The target is a tRNA endonuclease-like protein from unclassified Caudoviricetes: MMTSKPHYVEYYYPDREDKRKELSHMISSANWMKYHHPELPFCHVPNEGMIPVQYREQLLSSGMKPGCSDFLLLAPRHGFTYAAIELKRATKDISSPVSDKQIEWLKACRAEGACSVVCYGFKSFKVFVEWYLN

The starting binder is a nanobody: QVQLQESGGGLVQAGGSLRLSCAASGSIARLLLVDWDRQAPGKQRELVATIFKSGIIDYADSVKGRFTISRDNAKNTVYLQMNSLKPEDTAVYYCNALRMRSFAEGTNYWGQGTQVTVSS

Computed backbone of the complex, before any changes:
Amino acid sequence: MMTSKPHYVEYYYPDREDKRKELSHMISSANWMKYHHPELPFCHVPNEGMIPVQYREQLLSSGMKPGCSDFLLLAPRHGFTYAAIELKRATKDISSPVSDKQIEWLKACRAEGACSVVCYGFKSFKVFVEWYLN
Amino acid sequence: QVQLQESGGGLVQAGGSLRLSCAASGSIARLLLVDWDRQAPGKQRELVATIFKSGIIDYADSVKGRFTISRDNAKNTVYLQMNSLKPEDTAVYYCNALRMRSFAEGTNYWGQGTQVTVSS
């Protein structure tokens, strides 16, 4: 199910048995991209919550952006310049909300022609990417 | 409007095989994906296998190596070949599909389900 939000589209294609943490979904998504689309420029963008405290100021000073989406898919498709992808857990009831900083990032990406999306879990990620690339 | 109808379910002994079919009333070439899901009594529905329009195929870990999803665009049918069946595979099996019209607009289609029962 797709839902338009003011600054992004939400992809909610839950695997309801999947109770895994967000990081597990990120690993599955990255591995799936590596296996099926190794030639595409795609990366995980580490955010503030995954960084040891002692290096945080150094990373912020060097351009780390709080709220930056989890993934960037830097391939133009369907008239979009790239895709900015925020990943959540499989269902909304166990997921953190989309933060104001994440919304600001997705809005800015969309203003620059990106396809801004929030995907609930690995299945939703695969649904979006398969649509985007095909 | 696409309608999906599953068939091929039944009773089979452990170690046996079944082939499920999901026949579509319209062209399956326009569908982004077709899933097979299953629901055992007292459990939530779980994903079994996906075939994407691109030809990419994904399986749940519990069925990998035993089940094979495939499609025949000329017959508008998606298949699930189930080998080495176990009592744990007993469930109602559903096919479902997604058709995309745009980034923000997709339609889901669901079959009615077919019962698979694996006896020991």

The site combines the target's helical residues Trp32, His36, Lys123, Lys126, Val127, Glu130 and Trp131 with strand residues such as Met2, Val9 and Tyr11 and the loop residue Tyr13. Numbering is sequential along each chain, with no antibody scheme applied, and every edit is to the binder. All structures and binding effects here are computed, and none was measured in an experiment.

Binder Phe52, in CDR2, rests against target Lys126 and Glu130. What does p.Phe52Trp do to the starting design?

Prediction: The edit is predicted to improve binding, and this mutant becomes the working design. Trp52 keeps both contacts and adds target Val127, although binder Leu98 loses target Met2. The broader ring probably covers more of the helix surface.

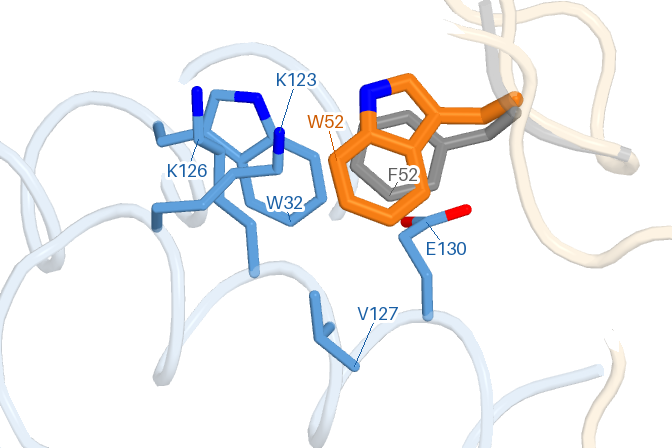
The edit p.Phe52Trp, old side chain gray and new orange, with target residues including Lys126, Val127 and Glu130 in blue. These views use one predicted model apiece and draw its polar contacts as dashes; the text follows the consensus of the predictions, so the two can differ.

Binder Leu32, in CDR1, lies against target Val127, Glu130 and Trp131, while Asp58, in CDR2, forms a salt bridge with target Lys126. What follows from combining p.Leu32Tyr and p.Asp58Gly?

Prediction: The predicted effect is strongly negative, and neither edit is kept. The binder cannot be placed reliably, so there are no new contacts to interpret. Crowding by tyrosine, loss of the charge pair, or both could be responsible.

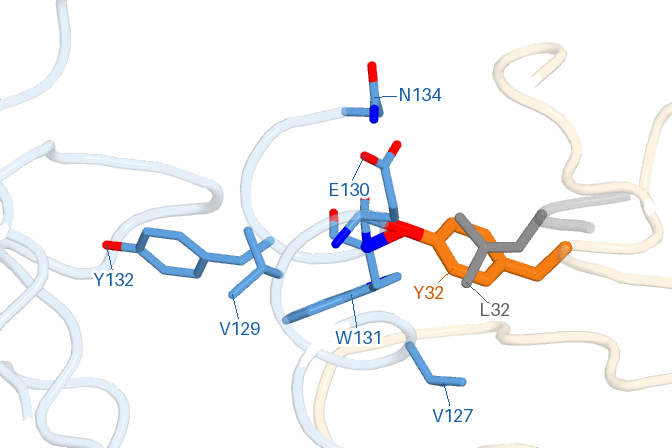
The edit p.Leu32Tyr, with target Val127, Glu130 and Trp131.

In CDR3, binder Phe103 touches target Val9, Tyr11, Cys115, Val117, Phe128 and Trp131, and its backbone hydrogen-bonds to Tyr11. How does p.Phe103Ala fare?

Prediction: It is predicted to improve binding and joins the working design. Ala103 retains the backbone bond and touches target Phe80 and Trp131, while binder Trp52 and Asp58 both gain contact with target Trp32. A smaller side chain may let the whole nanobody settle more comfortably.

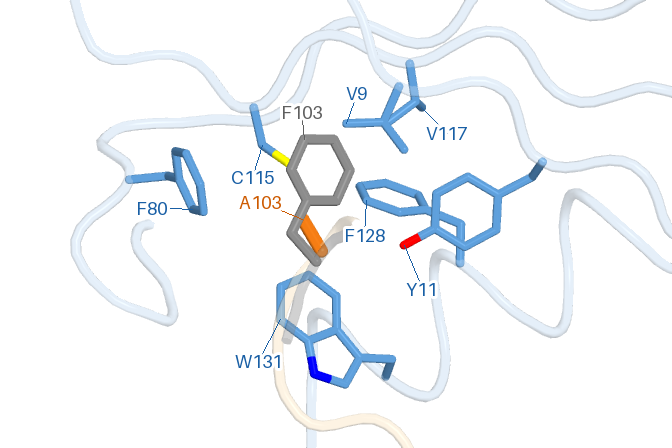
The edit p.Phe103Ala, with target Tyr11, Phe80, Cys115 and Trp131.

Binder Ile56, in CDR2, sits against target Trp32 and His36. Does swapping it for its isomer, p.Ile56Leu, matter?

Prediction: The predicted effect is negative, so Ile56 stays. Leucine touches the same residues, leaving the result unexplained by contacts. Isoleucine's branching near the backbone may fit these rings better.

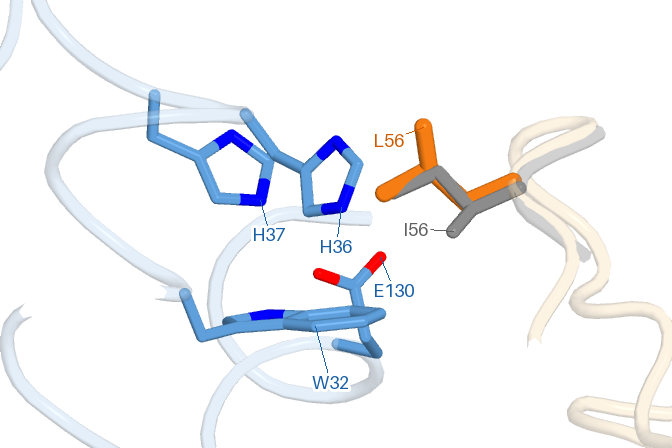
The edit p.Ile56Leu, beside target Trp32 and His36.

Binder Gly106, in CDR3, only grazes target Met2. What happens when p.Gly106Met gives it a side chain?

Prediction: This is predicted to impair binding greatly, and glycine is retained. Met106 reaches target Met1, Met2 and Tyr13, so added contact is no guarantee of benefit. The loop may depend on glycine's small size or backbone freedom.

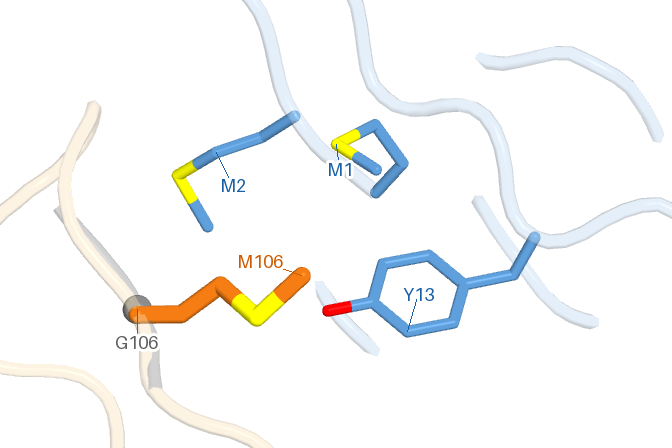
The edit p.Gly106Met, with target Met1, Met2 and Tyr13.

Also in CDR3, binder Ser102 brushes target Trp131, and binder Asn108 brushes target Tyr13. What comes of p.Ser102Thr together with p.Asn108Gln?

Prediction: The pair has a positive predicted effect, and both edits are carried forward. Thr102 remains marginal, whereas Gln108 lies against target Met1 and Tyr13 and hydrogen-bonds to the latter. Binder Leu33 also gains target Tyr13, and binder Trp52 gains target Lys123. Glutamine's longer reach is a plausible cause, but neither edit is tested alone.

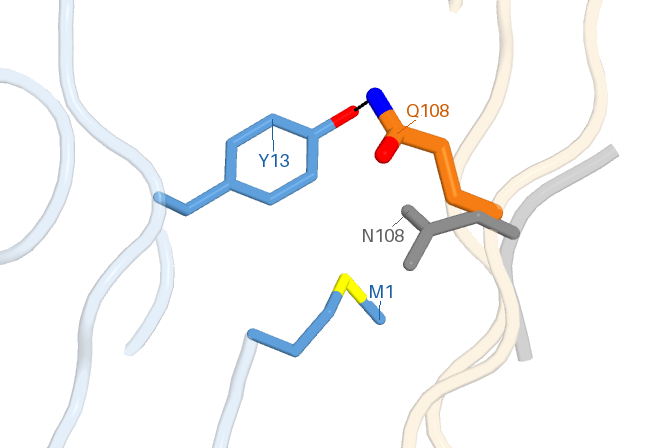
The edit p.Asn108Gln, with target Met1 and Tyr13.

Binder Thr50, in CDR2, lightly touches target Lys123, and binder Asp58 now meets target Trp32 as well as pairing with Lys126. How does the working design respond to p.Thr50Ser plus p.Asp58Gly?

Prediction: Together they are predicted to impair binding severely and are discarded. Neither new residue holds a steady contact. Binder Leu33 and Trp52 lose their recent gains, and Gln108 loses its hydrogen bond. The missing salt bridge is a likely contributor, though its share cannot be separated from serine's.

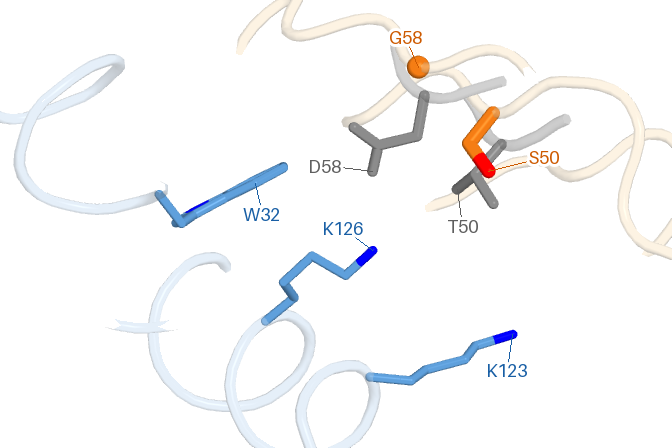
The edits p.Thr50Ser and p.Asp58Gly, with target Trp32, Lys123 and Lys126.

Binder Ala103 touches target Trp131 and bonds through its backbone to target Tyr11. What does p.Ala103Pro bring?

Prediction: Its predicted effect is negative, and alanine remains. Proline preserves both interactions and adds target Phe80 and Cys115. As with phenylalanine, extra bulk may hinder seating, and proline's ring could also constrain the loop.

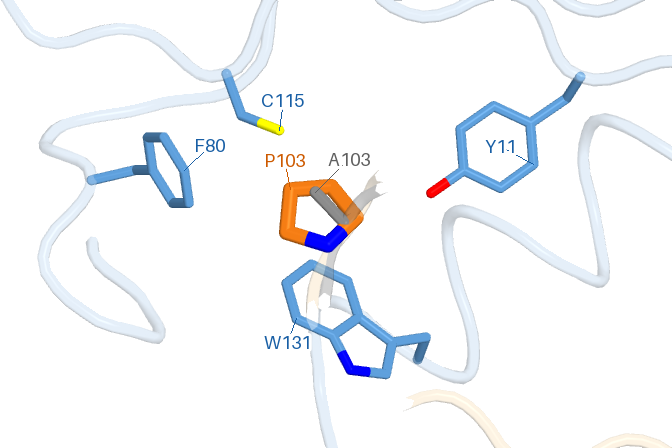
The edit p.Ala103Pro, with target Tyr11, Phe80, Cys115 and Trp131.

What if p.Asp58Trp puts an aromatic ring where the binder's aspartate contacts target Trp32 and pairs with target Lys126?

Prediction: The edit is predicted to impair binding sharply and is dropped. No dependable arrangement of the complex emerges. Tryptophan cannot form the salt bridge and may be too large, and the outcome fits both Gly58 mutants in suggesting that the charge matters.

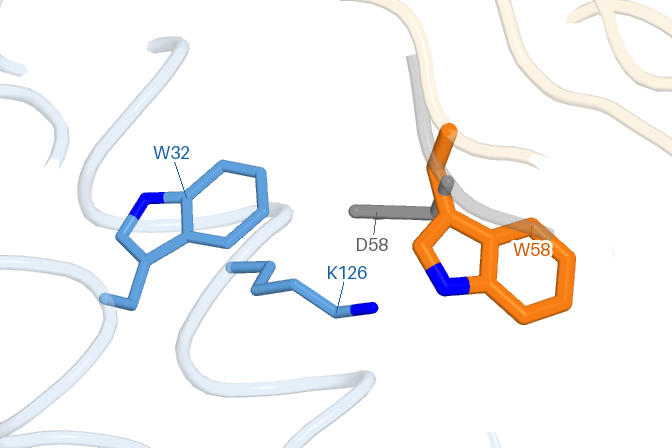
The edit p.Asp58Trp, with target Trp32 and Lys126.

Binder Ala29, in CDR1, has no consistent contact with the target. What is the effect of p.Ala29Ser?

Prediction: Predicted binding is essentially unchanged, and the working design keeps alanine. Serine finds no steady partner either, which probably explains the tolerance. Elsewhere, binder Leu47 picks up target Asp15 without evident benefit.

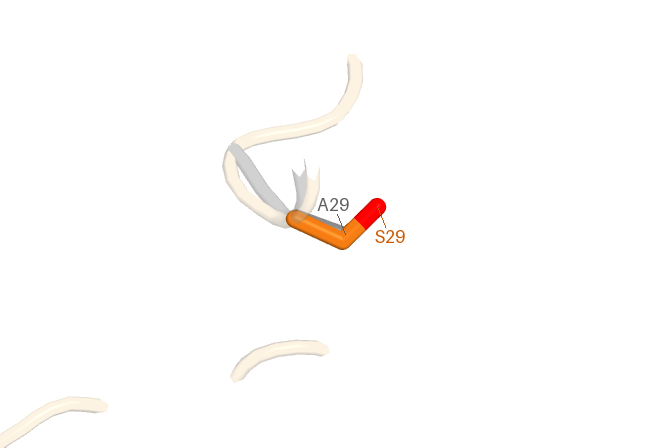
The edit p.Ala29Ser, with no target residue near enough to draw.

Binder Asp35, in CDR1, forms a salt bridge with target Lys123. How does the similarly shaped amide in p.Asp35Asn compare?

Prediction: The predicted effect is negative, so aspartate stays. Asn35 has no lasting target contact, and binder Leu33, Trp52 and Leu98 lose target Tyr13, Lys123 and Met2, respectively. Since size hardly changes, charge is probably what secures this region.

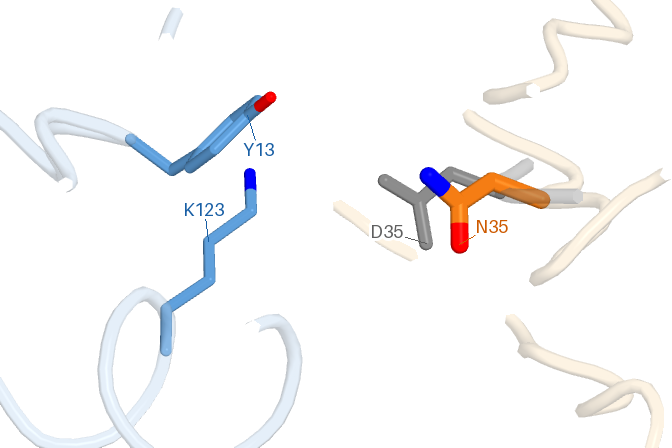
The edit p.Asp35Asn, with target Tyr13 and Lys123.

Binder Thr50 makes only glancing contact with target Lys123. What happens when p.Thr50Gln lengthens it?

Prediction: A large negative effect is predicted, and the mutant is set aside. Gln50 hydrogen-bonds to target Lys126, but the salt bridge from binder Asp35 to target Lys123 disappears. Binder Leu33 and framework Gln44 also lose target Tyr13 and Glu17, respectively. The new bond seems to come at the cost of more valuable interactions.

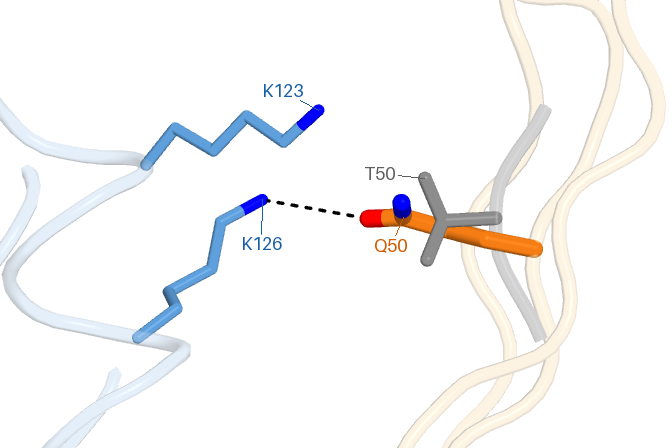
The edit p.Thr50Gln, with target Lys123 and Lys126.

Binder Ser54, in CDR2, hydrogen-bonds to target Glu130, while binder Ala103 engages target Tyr11 and Trp131. Where do p.Ser54Gln and p.Ala103Ile lead together?

Prediction: They are predicted to impair binding greatly, and neither is adopted. Gln54 trades target Glu130 for Asn134, which it touches and hydrogen-bonds to. Ile103 keeps alanine's interactions and adds target Val9 and Cys115. The redirected bond, the renewed bulk, or both may be at fault.

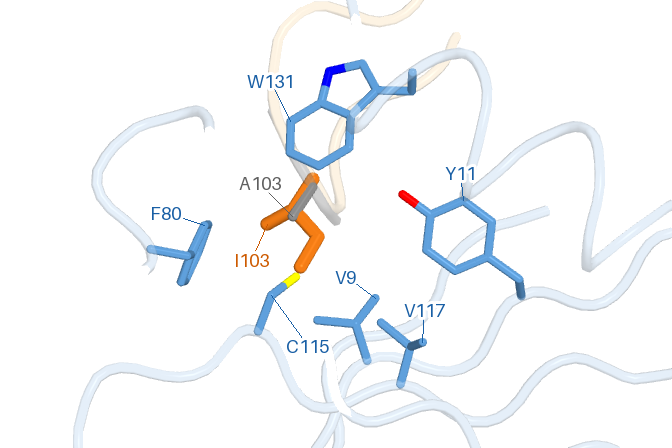
The edit p.Ala103Ile, with target Val9, Tyr11, Cys115 and Trp131.

Binder Gly106 skims target Met1 and Met2. How does a short, charged side chain, p.Gly106Asp, fare there?

Prediction: The predicted effect is strongly negative, and glycine stays. Asp106 touches target Met2 and hydrogen-bonds to Tyr13, and binder Ala103 gains target Phe80. However, binder Leu33, Trp52 and Leu98 lose target Tyr13, Lys123 and Met2, respectively. With both methionine and aspartate disfavored, the issue is probably space or backbone shape.

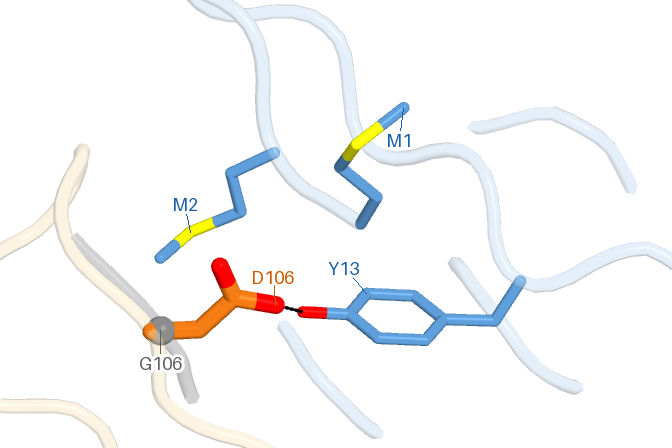
The edit p.Gly106Asp, with target Met1, Met2 and Tyr13.

Binder Leu32 nestles against target Val127, Glu130 and Trp131. What does removing its side chain with p.Leu32Gly do?

Prediction: It is predicted to impair binding severely, so leucine is kept. Gly32 makes no stable contact, binder Leu33 and Leu98 lose target Tyr13 and Val127, respectively, and binder Gln108 loses its hydrogen bond. Leucine appears to be a hydrophobic anchor that also steadies other contacts.

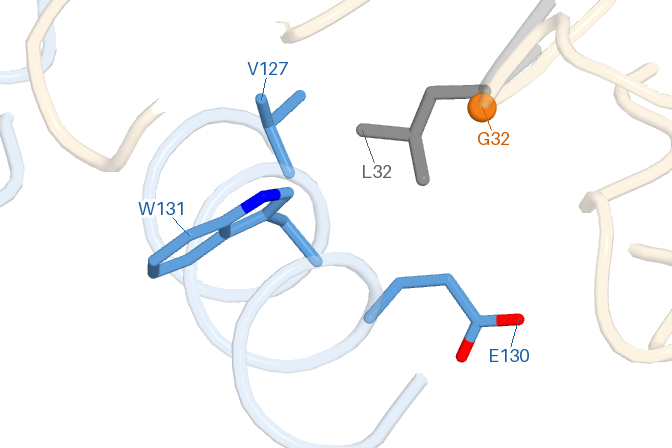
The edit p.Leu32Gly, with target Val127, Glu130 and Trp131.

Binder Ala104, in CDR3, rests on target Val9. What results from p.Ala104Lys?

Prediction: The edit has a negative predicted effect and is not kept. Lysine still touches target Val9, but binder Leu33 and Leu98 lose target Tyr13 and Met2, respectively, and binder Gln108 loses its hydrogen bond. A long, charged side chain may suit this nonpolar spot poorly and shift the loop.

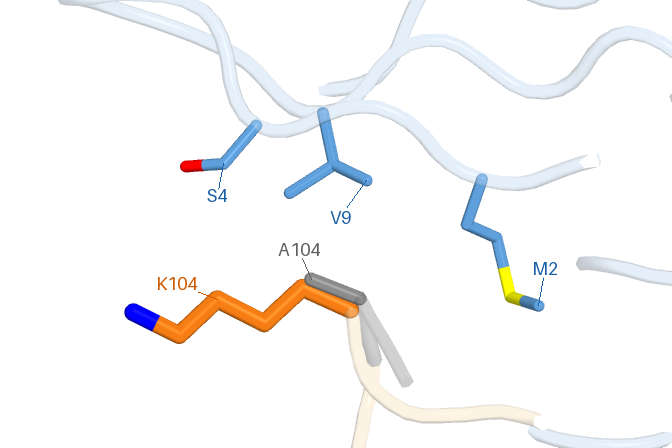
The edit p.Ala104Lys, with target Met2, Ser4 and Val9.

The best design overall carries p.Phe52Trp, p.Ser102Thr, p.Phe103Ala and p.Asn108Gln. It is predicted to bind far better than the start, and its interface is modelled with confidence.

Its sequence is: QVQLQESGGGLVQAGGSLRLSCAASGSIARLLLVDWDRQAPGKQRELVATIWKSGIIDYADSVKGRFTISRDNAKNTVYLQMNSLKPEDTAVYYCNALRMRTAAEGTQYWGQGTQVTVSS

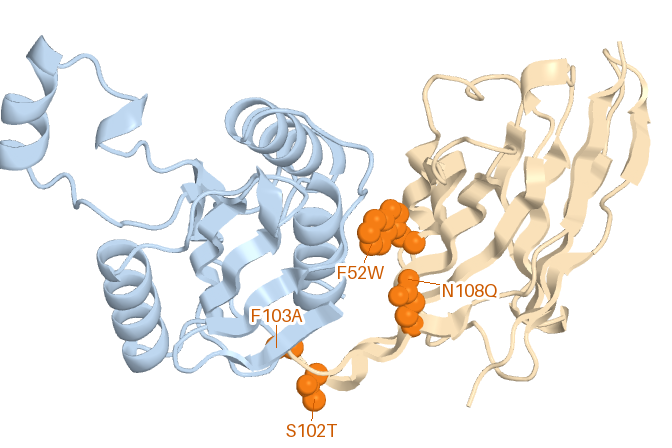
The final complex, target pale blue and binder pale orange, with side chains that differ from the start as orange spheres.

Against this target's helices, the predictions favor nonpolar cover from binder Leu32, a broad aromatic ring at 52 and isoleucine at 56. They favor acidic side chains at binder 35 and 58, paired with target Lys123 and Lys126. Binder Ser54 supplies a hydrogen bond to target Glu130, though its value is not isolated.

In CDR3, binder Leu98 and Met100 cover the surface around target Met2, Tyr11 and Tyr13, but neither is tested by an edit. The predictions favor keeping the loop compact, with alanine at binder 103 and 104 and glycine at 106. They also favor binder Gln108, which bonds to target Tyr13, at least alongside Thr102. They argue against bulk at those compact positions, removing the Leu32 side chain, neutralizing either aspartate, and gaining a new contact at the expense of a salt bridge.